# Antibody Fv mutants against a bacterial nitroreductase domain-containing protein

Target, a bacterial nitroreductase domain-containing protein: MADHSERERNKARKRVNDHMSRYLKSGGEDGHIWGGAPTLLLTTIGRESGNPNTTPLIYGRDGNHYILVASRSGAPRNPGWYRNLSKTPDVEIQIKTCHVPARARTATPEEKPALWSIMANIWPPFLEYQSRTDRDIPVVVLEVKR

Starting Fv, numbered sequentially along each chain: VH: QVQLQESGPGLVKPSETLSLTCTVSGFPIKYLVIHWVRQAPGKGLEWLGVIYNDGETSYNTPFTSRLTISVDTSKNQFSLKLSSVTAADTAVYYCARLDHGAFDHWGQGTLVTVSS VL: EIVLTQSPDFQSVTPKEKVTITCRASQSVEKLLHWYQQKPDQSPKLLIKHASTLVSGIPSRFSGSGSGTDFTLTINSLEAEDAATYYCQQAFSSPKTFGQGTKLEIK

Predicted complex (target, then binder):
Amino acid sequence: MADHSERERNKARKRVNDHMSRYLKSGGEDGHIWGGAPTLLLTTIGRESGNPNTTPLIYGRDGNHYILVASRSGAPRNPGWYRNLSKTPDVEIQIKTCHVPARARTATPEEKPALWSIMANIWPPFLEYQSRTDRDIPVVVLEVKR
Amino acid sequence: QVQLQESGPGLVKPSETLSLTCTVSGFPIKYLVIHWVRQAPGKGLEWLGVIYNDGETSYNTPFTSRLTISVDTSKNQFSLKLSSVTAADTAVYYCARLDHGAFDHWGQGTLVTVSS
Amino acid sequence: EIVLTQSPDFQSVTPKEKVTITCRASQSVEKLLHWYQQKPDQSPKLLIKHASTLVSGIPSRFSGSGSGTDFTLTINSLEAEDAATYYCQQAFSSPKTFGQGTKLEIK
């Protein structure tokens, strides 16, 4: 039923909105750790609208860089936030109360295995998401701007 | 070849703080995600918590008020502190590396007995 | 919290027999279920990861299967050295949880 797929998308959207609302209201006290993993709020510029879009994401660290996985739970297409930052790579992250400007890039094939390992050790379900799709799930490196 | 080795006091009095270290060799500590797991004598395995490579921690619910997991990169050590211990905290304590979702390397474990 | 229930709790076995141990999860863990062997006074040793992937150096008589909520560890021709306690463990969600264990002894 087409109605069934729409219901699942609506449930996912509500969970994301609830997570983001709790995060913003509490300055990260509620929502920074989600499902046992650290999360941040990523703000990208909509590739069509030009408006800011904010999404909560599980993140890792590699030195001064922040690492994200564009998994969309293994869906066949990349998430909107990844497509947004591919067009406009200047983004902002919020970690608890701190707002940090960053420049996004996709990990090179050479660095991806190590970064993927970092992220799979934070959120093991990423391993299952890759098994669901033929696309090579991007790993995103956020380089903090000074 | 990562190697993990726990060490600690062996005996702790009730109401005091249990303090353990996990010493790391053979792998860069800044890339490790270390979990702590314990096993009461004759019992199964109980997950305690994790420290991620950025220093963020997450603890199993019964331990959130008593457990602290930390890292000292200058000593290549992870630490566990468990406050207000009782006899129920008597166990072998392990540190373990998570890799690709599984605990592929474990320390040998250290027994801590909580007794007067 | 995802509860893992193993069966049996204990089994006395004869060498060369086929042994089957099951693990049932209270919710789907997809394929993020792992099996460990623990001998007395030793730390756990990873045998099978991701339900069915045999870890390098583990004898081929060990195999795993399953997905979702129902998983099986099989030892096709038991050897005396396989006397141990076996645990399943899920990595799908926090907190990480283990089954209660299955102890195998040699008759």

Every structure and effect on binding described here comes from computation, not experiment.

## Heavy-chain H100→L

The starting design has no reliable pose, so the contacts of H100 in CDR-H3 are unknown. What does leucine do here?

Result: The mutant is a far better predicted binder and becomes the working design. The backbone of L100 hydrogen-bonds to target N121. Histidine has the same backbone, so leucine's nonpolar side chain may simply seat the loop better.

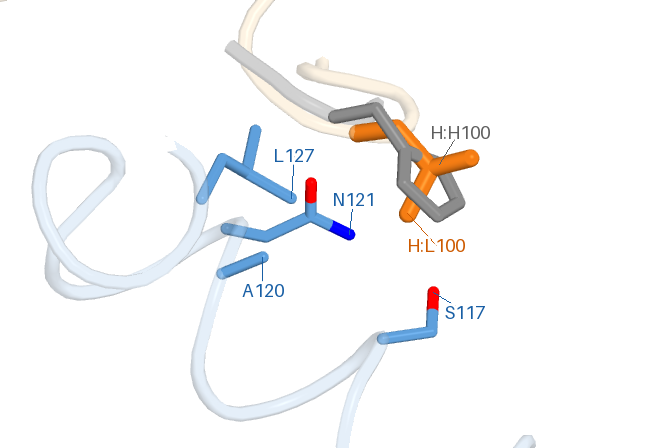
Heavy-chain H100→L near target S117, A120, N121 and L127, with the old side chain gray, the new orange and the target blue. Here and below, any dashes link polar atoms that lie close in one sampled model; the description keeps to bonds found in a majority of the models.

## Heavy-chain R97→W/L98→V

In CDR-H3, R97 has no steady target contact, while L98 lies against target N121 and hydrogen-bonds to it through its own backbone. How do tryptophan and valine fare?

Result: By the model, binding is far less likely, and both mutations are dropped. No dependable pose emerges; either change might distort the loop.

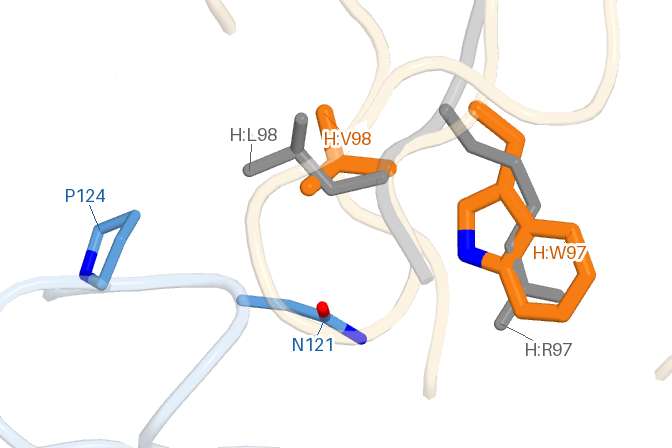
Heavy-chain R97→W/L98→V, overlaid on the working design's pose beside target N121 and P124.

## Heavy-chain E56→L/L98→Y and light-chain L32→K

Heavy-chain E56 (CDR-H2) touches target H32 and forms a salt bridge with target K96, and heavy-chain L98 meets target N121. Light-chain L32 (CDR-L1) covers target P124, P125, L127 and E128. What follows from replacing all three?

Result: This far poorer predicted binder lacks a settled pose and is discarded. Losing the salt bridge or putting charge against prolines could be responsible, as could the bulkier tyrosine.

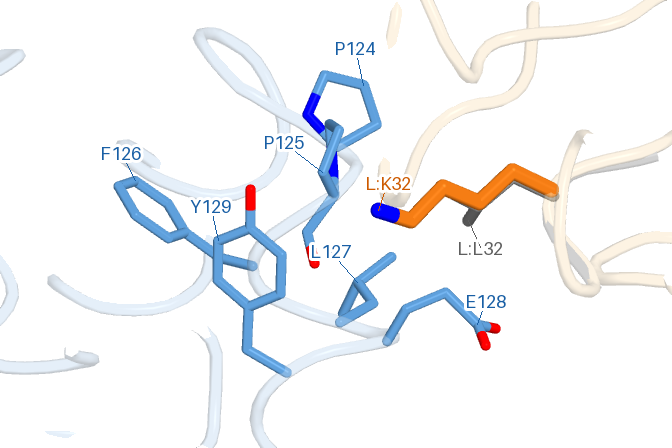
Light-chain L32→K, overlaid on the working design's pose beside target P124, P125, L127 and E128.

## Heavy-chain S58→G

S58 in CDR-H2 rests against target G36. Does its small side chain matter?

Result: The mutant is far less likely to bind, by the model, so serine stays. There is no trustworthy pose to explain why, though glycine may make this segment too flexible.

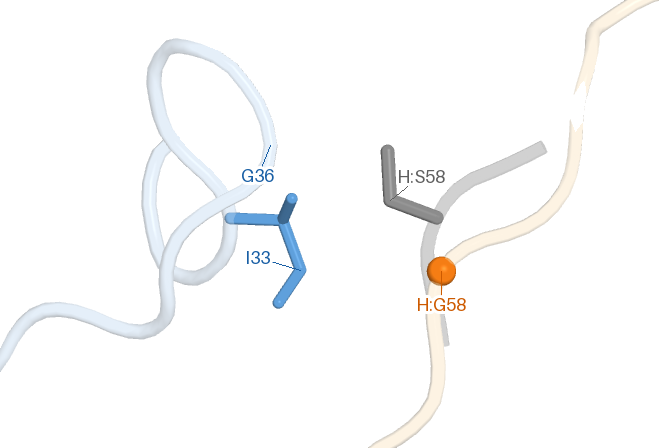
Heavy-chain S58→G near target I33 and G36.

## Light-chain A91→L

A91 in CDR-L3 sits against target P124. What does a larger nonpolar residue do?

Result: It gives a poorer predicted binder and is not kept. L91 only grazes target P124, although heavy-chain E56 gains contact with target P38. Leucine may be too big to nestle here.

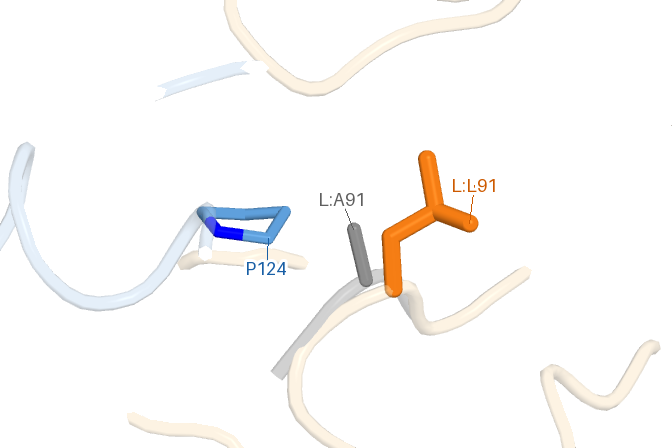
Light-chain A91→L beside target P124.

## Heavy-chain L32→Y and light-chain A91→S/K96→F

Heavy-chain L32 (CDR-H1) makes no consistent contact. In CDR-L3, light-chain A91 rests on target P124, which light-chain K96 just brushes. How does the combination fare?

Result: The model makes binding more likely, and all three mutations carry forward. Light-chain S91 and F96 meet target P124 much as before, and heavy-chain Y32 grazes target N121. Heavy-chain K30 gains a salt bridge with target D62, while heavy-chain Y31 gains contact with target A114 and a backbone hydrogen bond to N121. Heavy-chain L98 loses its hydrogen bond, and light-chain H50 leaves target L127. CDR-H1 may be better seated, but no single mutation can be credited.

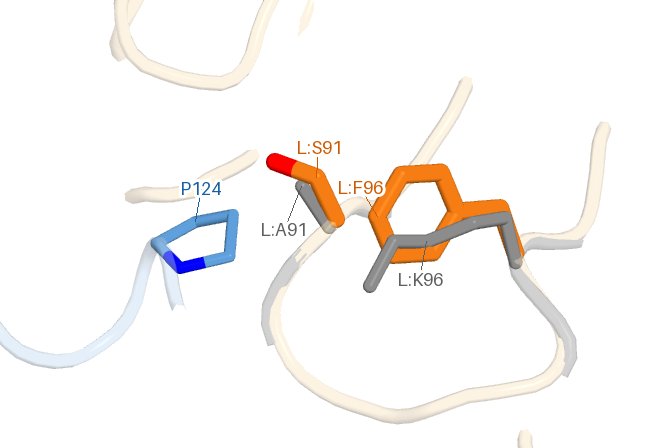
Light-chain A91→S/K96→F beside target P124.

## Heavy-chain Y31→L

Y31 in CDR-H1 lies on target A114 and I118, its backbone hydrogen-bonding to N121. How does leucine compare?

Result: Predicted binding is about the same, and tyrosine stays. Leucine reproduces these contacts, suggesting that nonpolar bulk suffices.

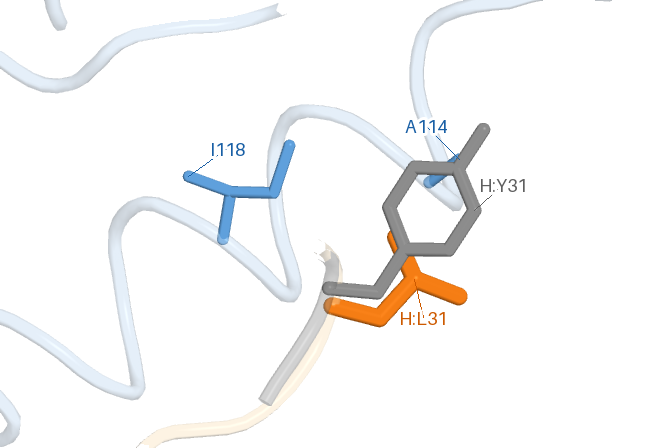
Heavy-chain Y31→L near target A114 and I118.

## Heavy-chain D54→Q

D54 in CDR-H2 hydrogen-bonds to target Y59 and touches R61. What does a longer, neutral residue change?

Result: The mutant is about as likely to bind, by the model, and is not adopted. Q54 adds contact with target P38 and bonds to the backbone of Y59. Heavy-chain E56 gains a hydrogen bond to target H32, while heavy-chain Y52 loses target A37, perhaps an even trade.

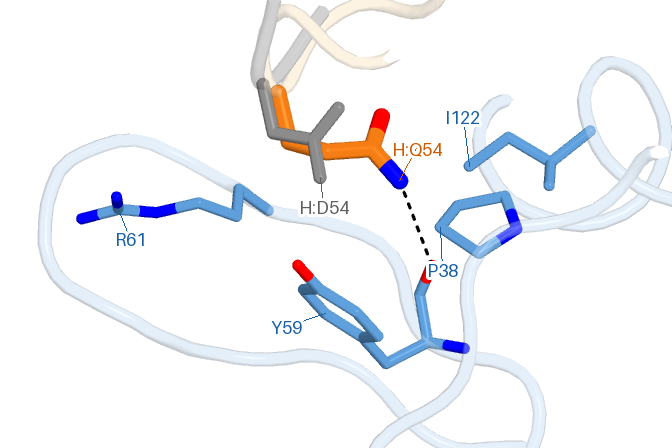
Heavy-chain D54→Q near target P38, Y59, R61 and I122.

## Heavy-chain Y52→F/D54→V

Y52 in CDR-H2 contacts target G36, A37, P38 and I122 and hydrogen-bonds to the G36 backbone. Heavy-chain D54 bonds to target Y59. What happens without their polar groups?

Result: This better predicted binder becomes the working design, despite losing those hydrogen bonds. F52 retains the ring's packing, V54 meets target P38, Y59, G60 and R61, and heavy-chain E56 reaches target I33. The patch may favor nonpolar packing, though the mutations' shares are unresolved.

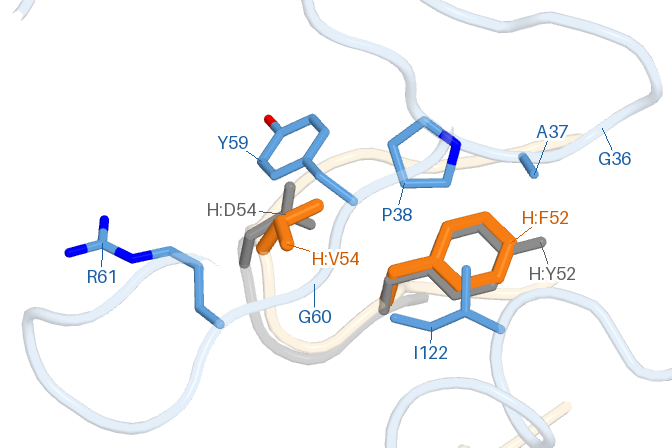
Heavy-chain Y52→F/D54→V near target G36, P38, Y59, R61 and I122.

## Heavy-chain Y31→F/F52→K

Y31 leans on target A114 and I118, and F52 on target G36, A37, P38 and I122. How do phenylalanine and lysine fare?

Result: The model finds binding far less likely, with no reliable pose, and neither is kept. Since position 31 tolerates leucine, the likelier cause is lysine's charge on a nonpolar patch.

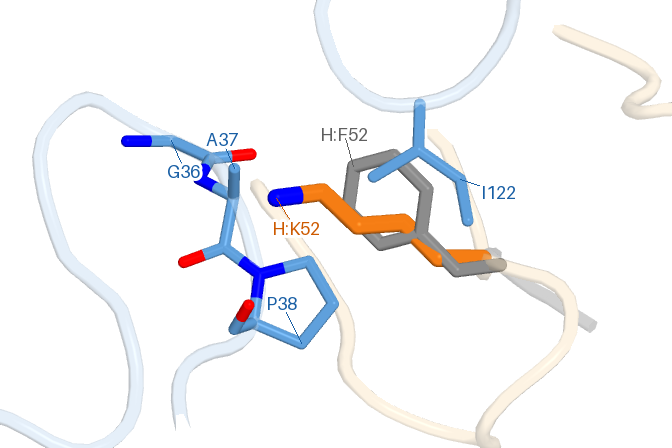
Heavy-chain F52→K, overlaid on the working design's pose beside target G36, A37, P38 and I122.

## Heavy-chain V54→S

V54 touches target P38, Y59, G60 and R61. What does a small polar residue do?

Result: Predicted binding is essentially unchanged, and valine remains. S54 touches only target Y59, while heavy-chain N53 picks up target R61. Valine's broader packing appears dispensable.

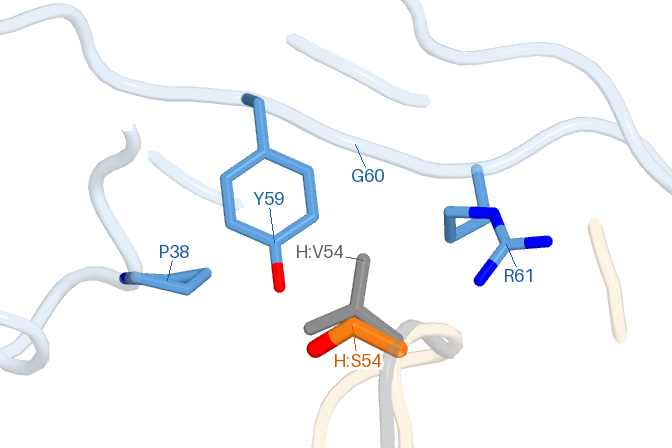
Heavy-chain V54→S near target P38, Y59, G60 and R61.

## Heavy-chain V33→K

V33 in CDR-H1 abuts target N121. How does a long, charged side chain compare?

Result: The mutant is a poorer predicted binder and is set aside. K33 reaches target N121 and I122, but heavy-chain V54 loses target G60. Crowding or a partly buried charge may be the cost.

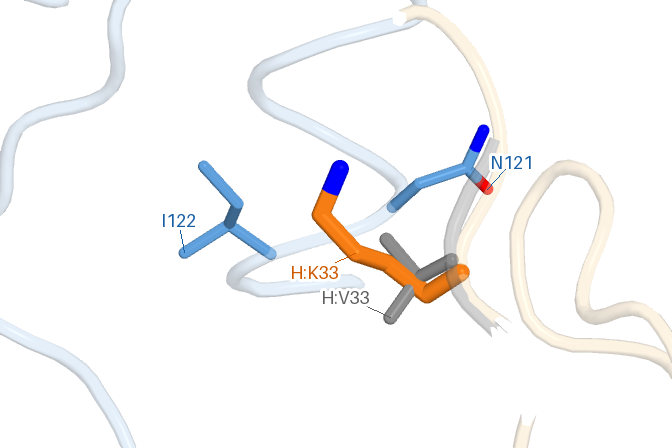
Heavy-chain V33→K near target N121 and I122.

## Heavy-chain F52→Y and light-chain K31→V/F92→Y

Heavy-chain F52 covers the patch around target P38. The backbone of light-chain K31 (CDR-L1) hydrogen-bonds to target E128, and light-chain F92 (CDR-L3) rests on target P125. What is the combined effect?

Result: Binding is less likely, by the model, so the working design stands. Y52 regains its bond to the target G36 backbone and Y92 still meets target P125, but V31 only skims target E128. Losing the hydrogen bond and positive charge there may hurt, though either added hydroxyl could too.

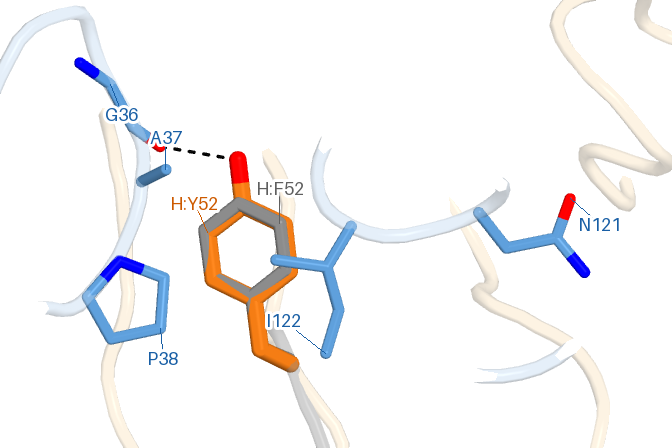
Heavy-chain F52→Y near target G36, A37, P38 and I122.

## Heavy-chain V33→T

V33 touches target N121 without a hydrogen bond. What does similarly sized threonine do?

Result: It yields a better predicted binder and is carried forward. T33 keeps the contact and hydrogen-bonds to the backbone of target N121. Heavy-chain Y31 adds a backbone bond to target S117, and light-chain F96 settles onto target P124. Threonine probably supplies a polar partner without crowding.

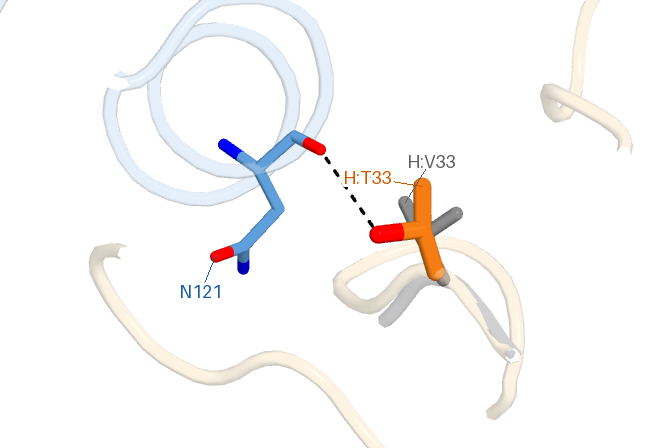
Heavy-chain V33→T beside target N121.

## Heavy-chain N53→P

N53 in CDR-H2 lies against target R61 and hydrogen-bonds to its backbone. How does proline fare?

Result: By the model, this mutant is less likely to bind, and asparagine stays. P53 holds no lasting target contact, plausibly because proline cannot donate a hydrogen bond and constrains the loop.

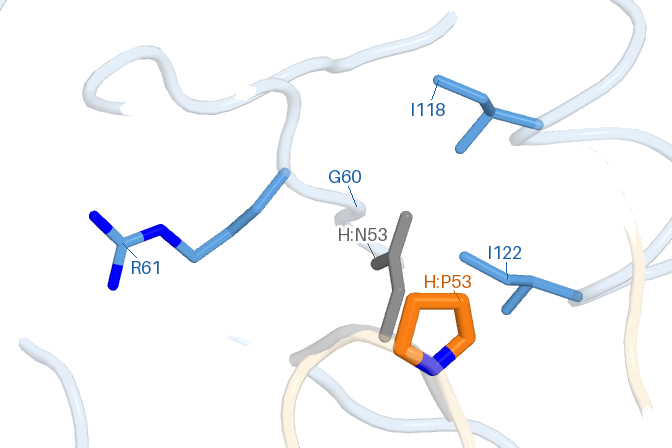
Heavy-chain N53→P near target G60, R61, I118 and I122.

## Heavy-chain T33→H

T33 touches target N121 and bonds to its backbone. What happens with a polar ring instead?

Result: Histidine makes a poorer predicted binder and is dropped. It touches target N121 and I122 without the hydrogen bond, and heavy-chain Y31 loses its bond to target S117. Like lysine, it seems too large.

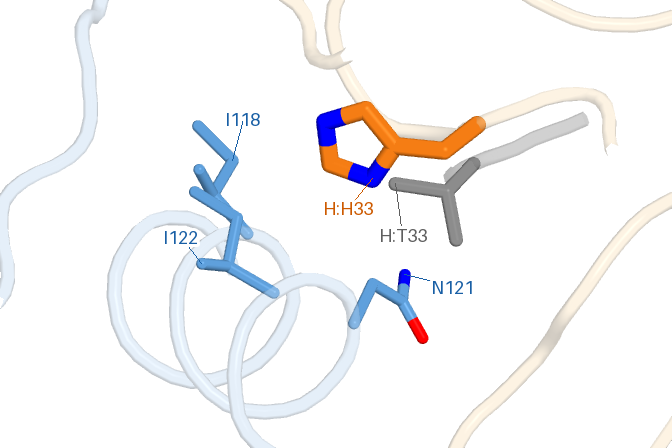
Heavy-chain T33→H near target I118, N121 and I122.

## Light-chain L32→F

L32 in CDR-L1 now contacts target P124, P125 and E128. What does an aromatic ring change?

Result: The mutant is a far poorer predicted binder, so leucine remains. F32 adds target L127, but light-chain E30 loses its packing against target E128, and light-chain S91 and F96 lose theirs against target P124. The ring may wedge its neighbors away.

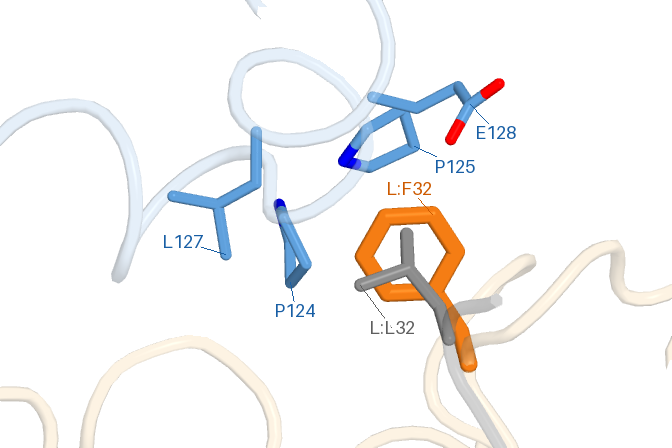
Light-chain L32→F near target P124, P125, L127 and E128.

## What this target wants from a binder

The top-ranked design carries heavy-chain L32→Y/V33→T/Y52→F/D54→V/H100→L and light-chain A91→S/K96→F, and is a far better predicted binder than the start.

Its sequence: VH: QVQLQESGPGLVKPSETLSLTCTVSGFPIKYYTIHWVRQAPGKGLEWLGVIFNVGETSYNTPFTSRLTISVDTSKNQFSLKLSSVTAADTAVYYCARLDLGAFDHWGQGTLVTVSS VL: EIVLTQSPDFQSVTPKEKVTITCRASQSVEKLLHWYQQKPDQSPKLLIKHASTLVSGIPSRFSGSGSGTDFTLTINSLEAEDAATYYCQQSFSSPFTFGQGTKLEIK

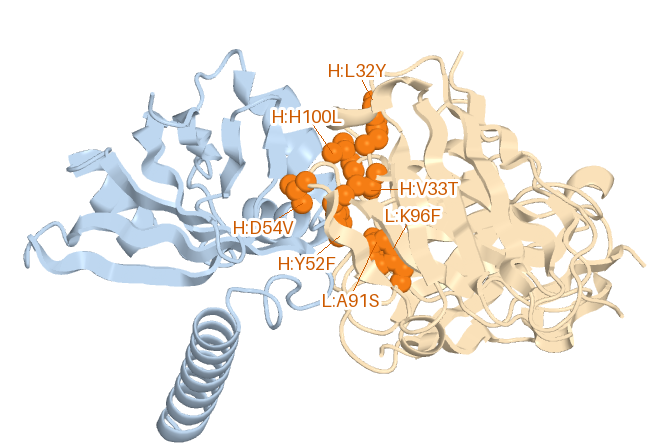
The final complex, with the target pale blue, the binder pale orange and side chains that differ from the start as orange spheres.

Around target N121, the predictions favor leucine at heavy-chain 100 and a compact, hydrogen-bonding threonine at 33, with tyrosine or leucine at 31 covering target A114 and I118. In CDR-H2 they favor an aromatic ring at 52, asparagine at 53 and serine at 58, while 54 is permissive. Modelled salt bridges join heavy-chain K30 and E56 to target D62 and K96, and light-chain E30 to target R132.

Against target P124 and P125, the predictions favor light-chain leucine at 32 and a small residue at 91, alongside F92 and F96. They disfavor extra bulk at heavy-chain 33 and light-chain 32 and 91, proline at heavy-chain 53 and glycine at heavy-chain 58. Lysine at heavy-chain 52 or light-chain 32 also looks unfavorable, though each appears only alongside other mutations.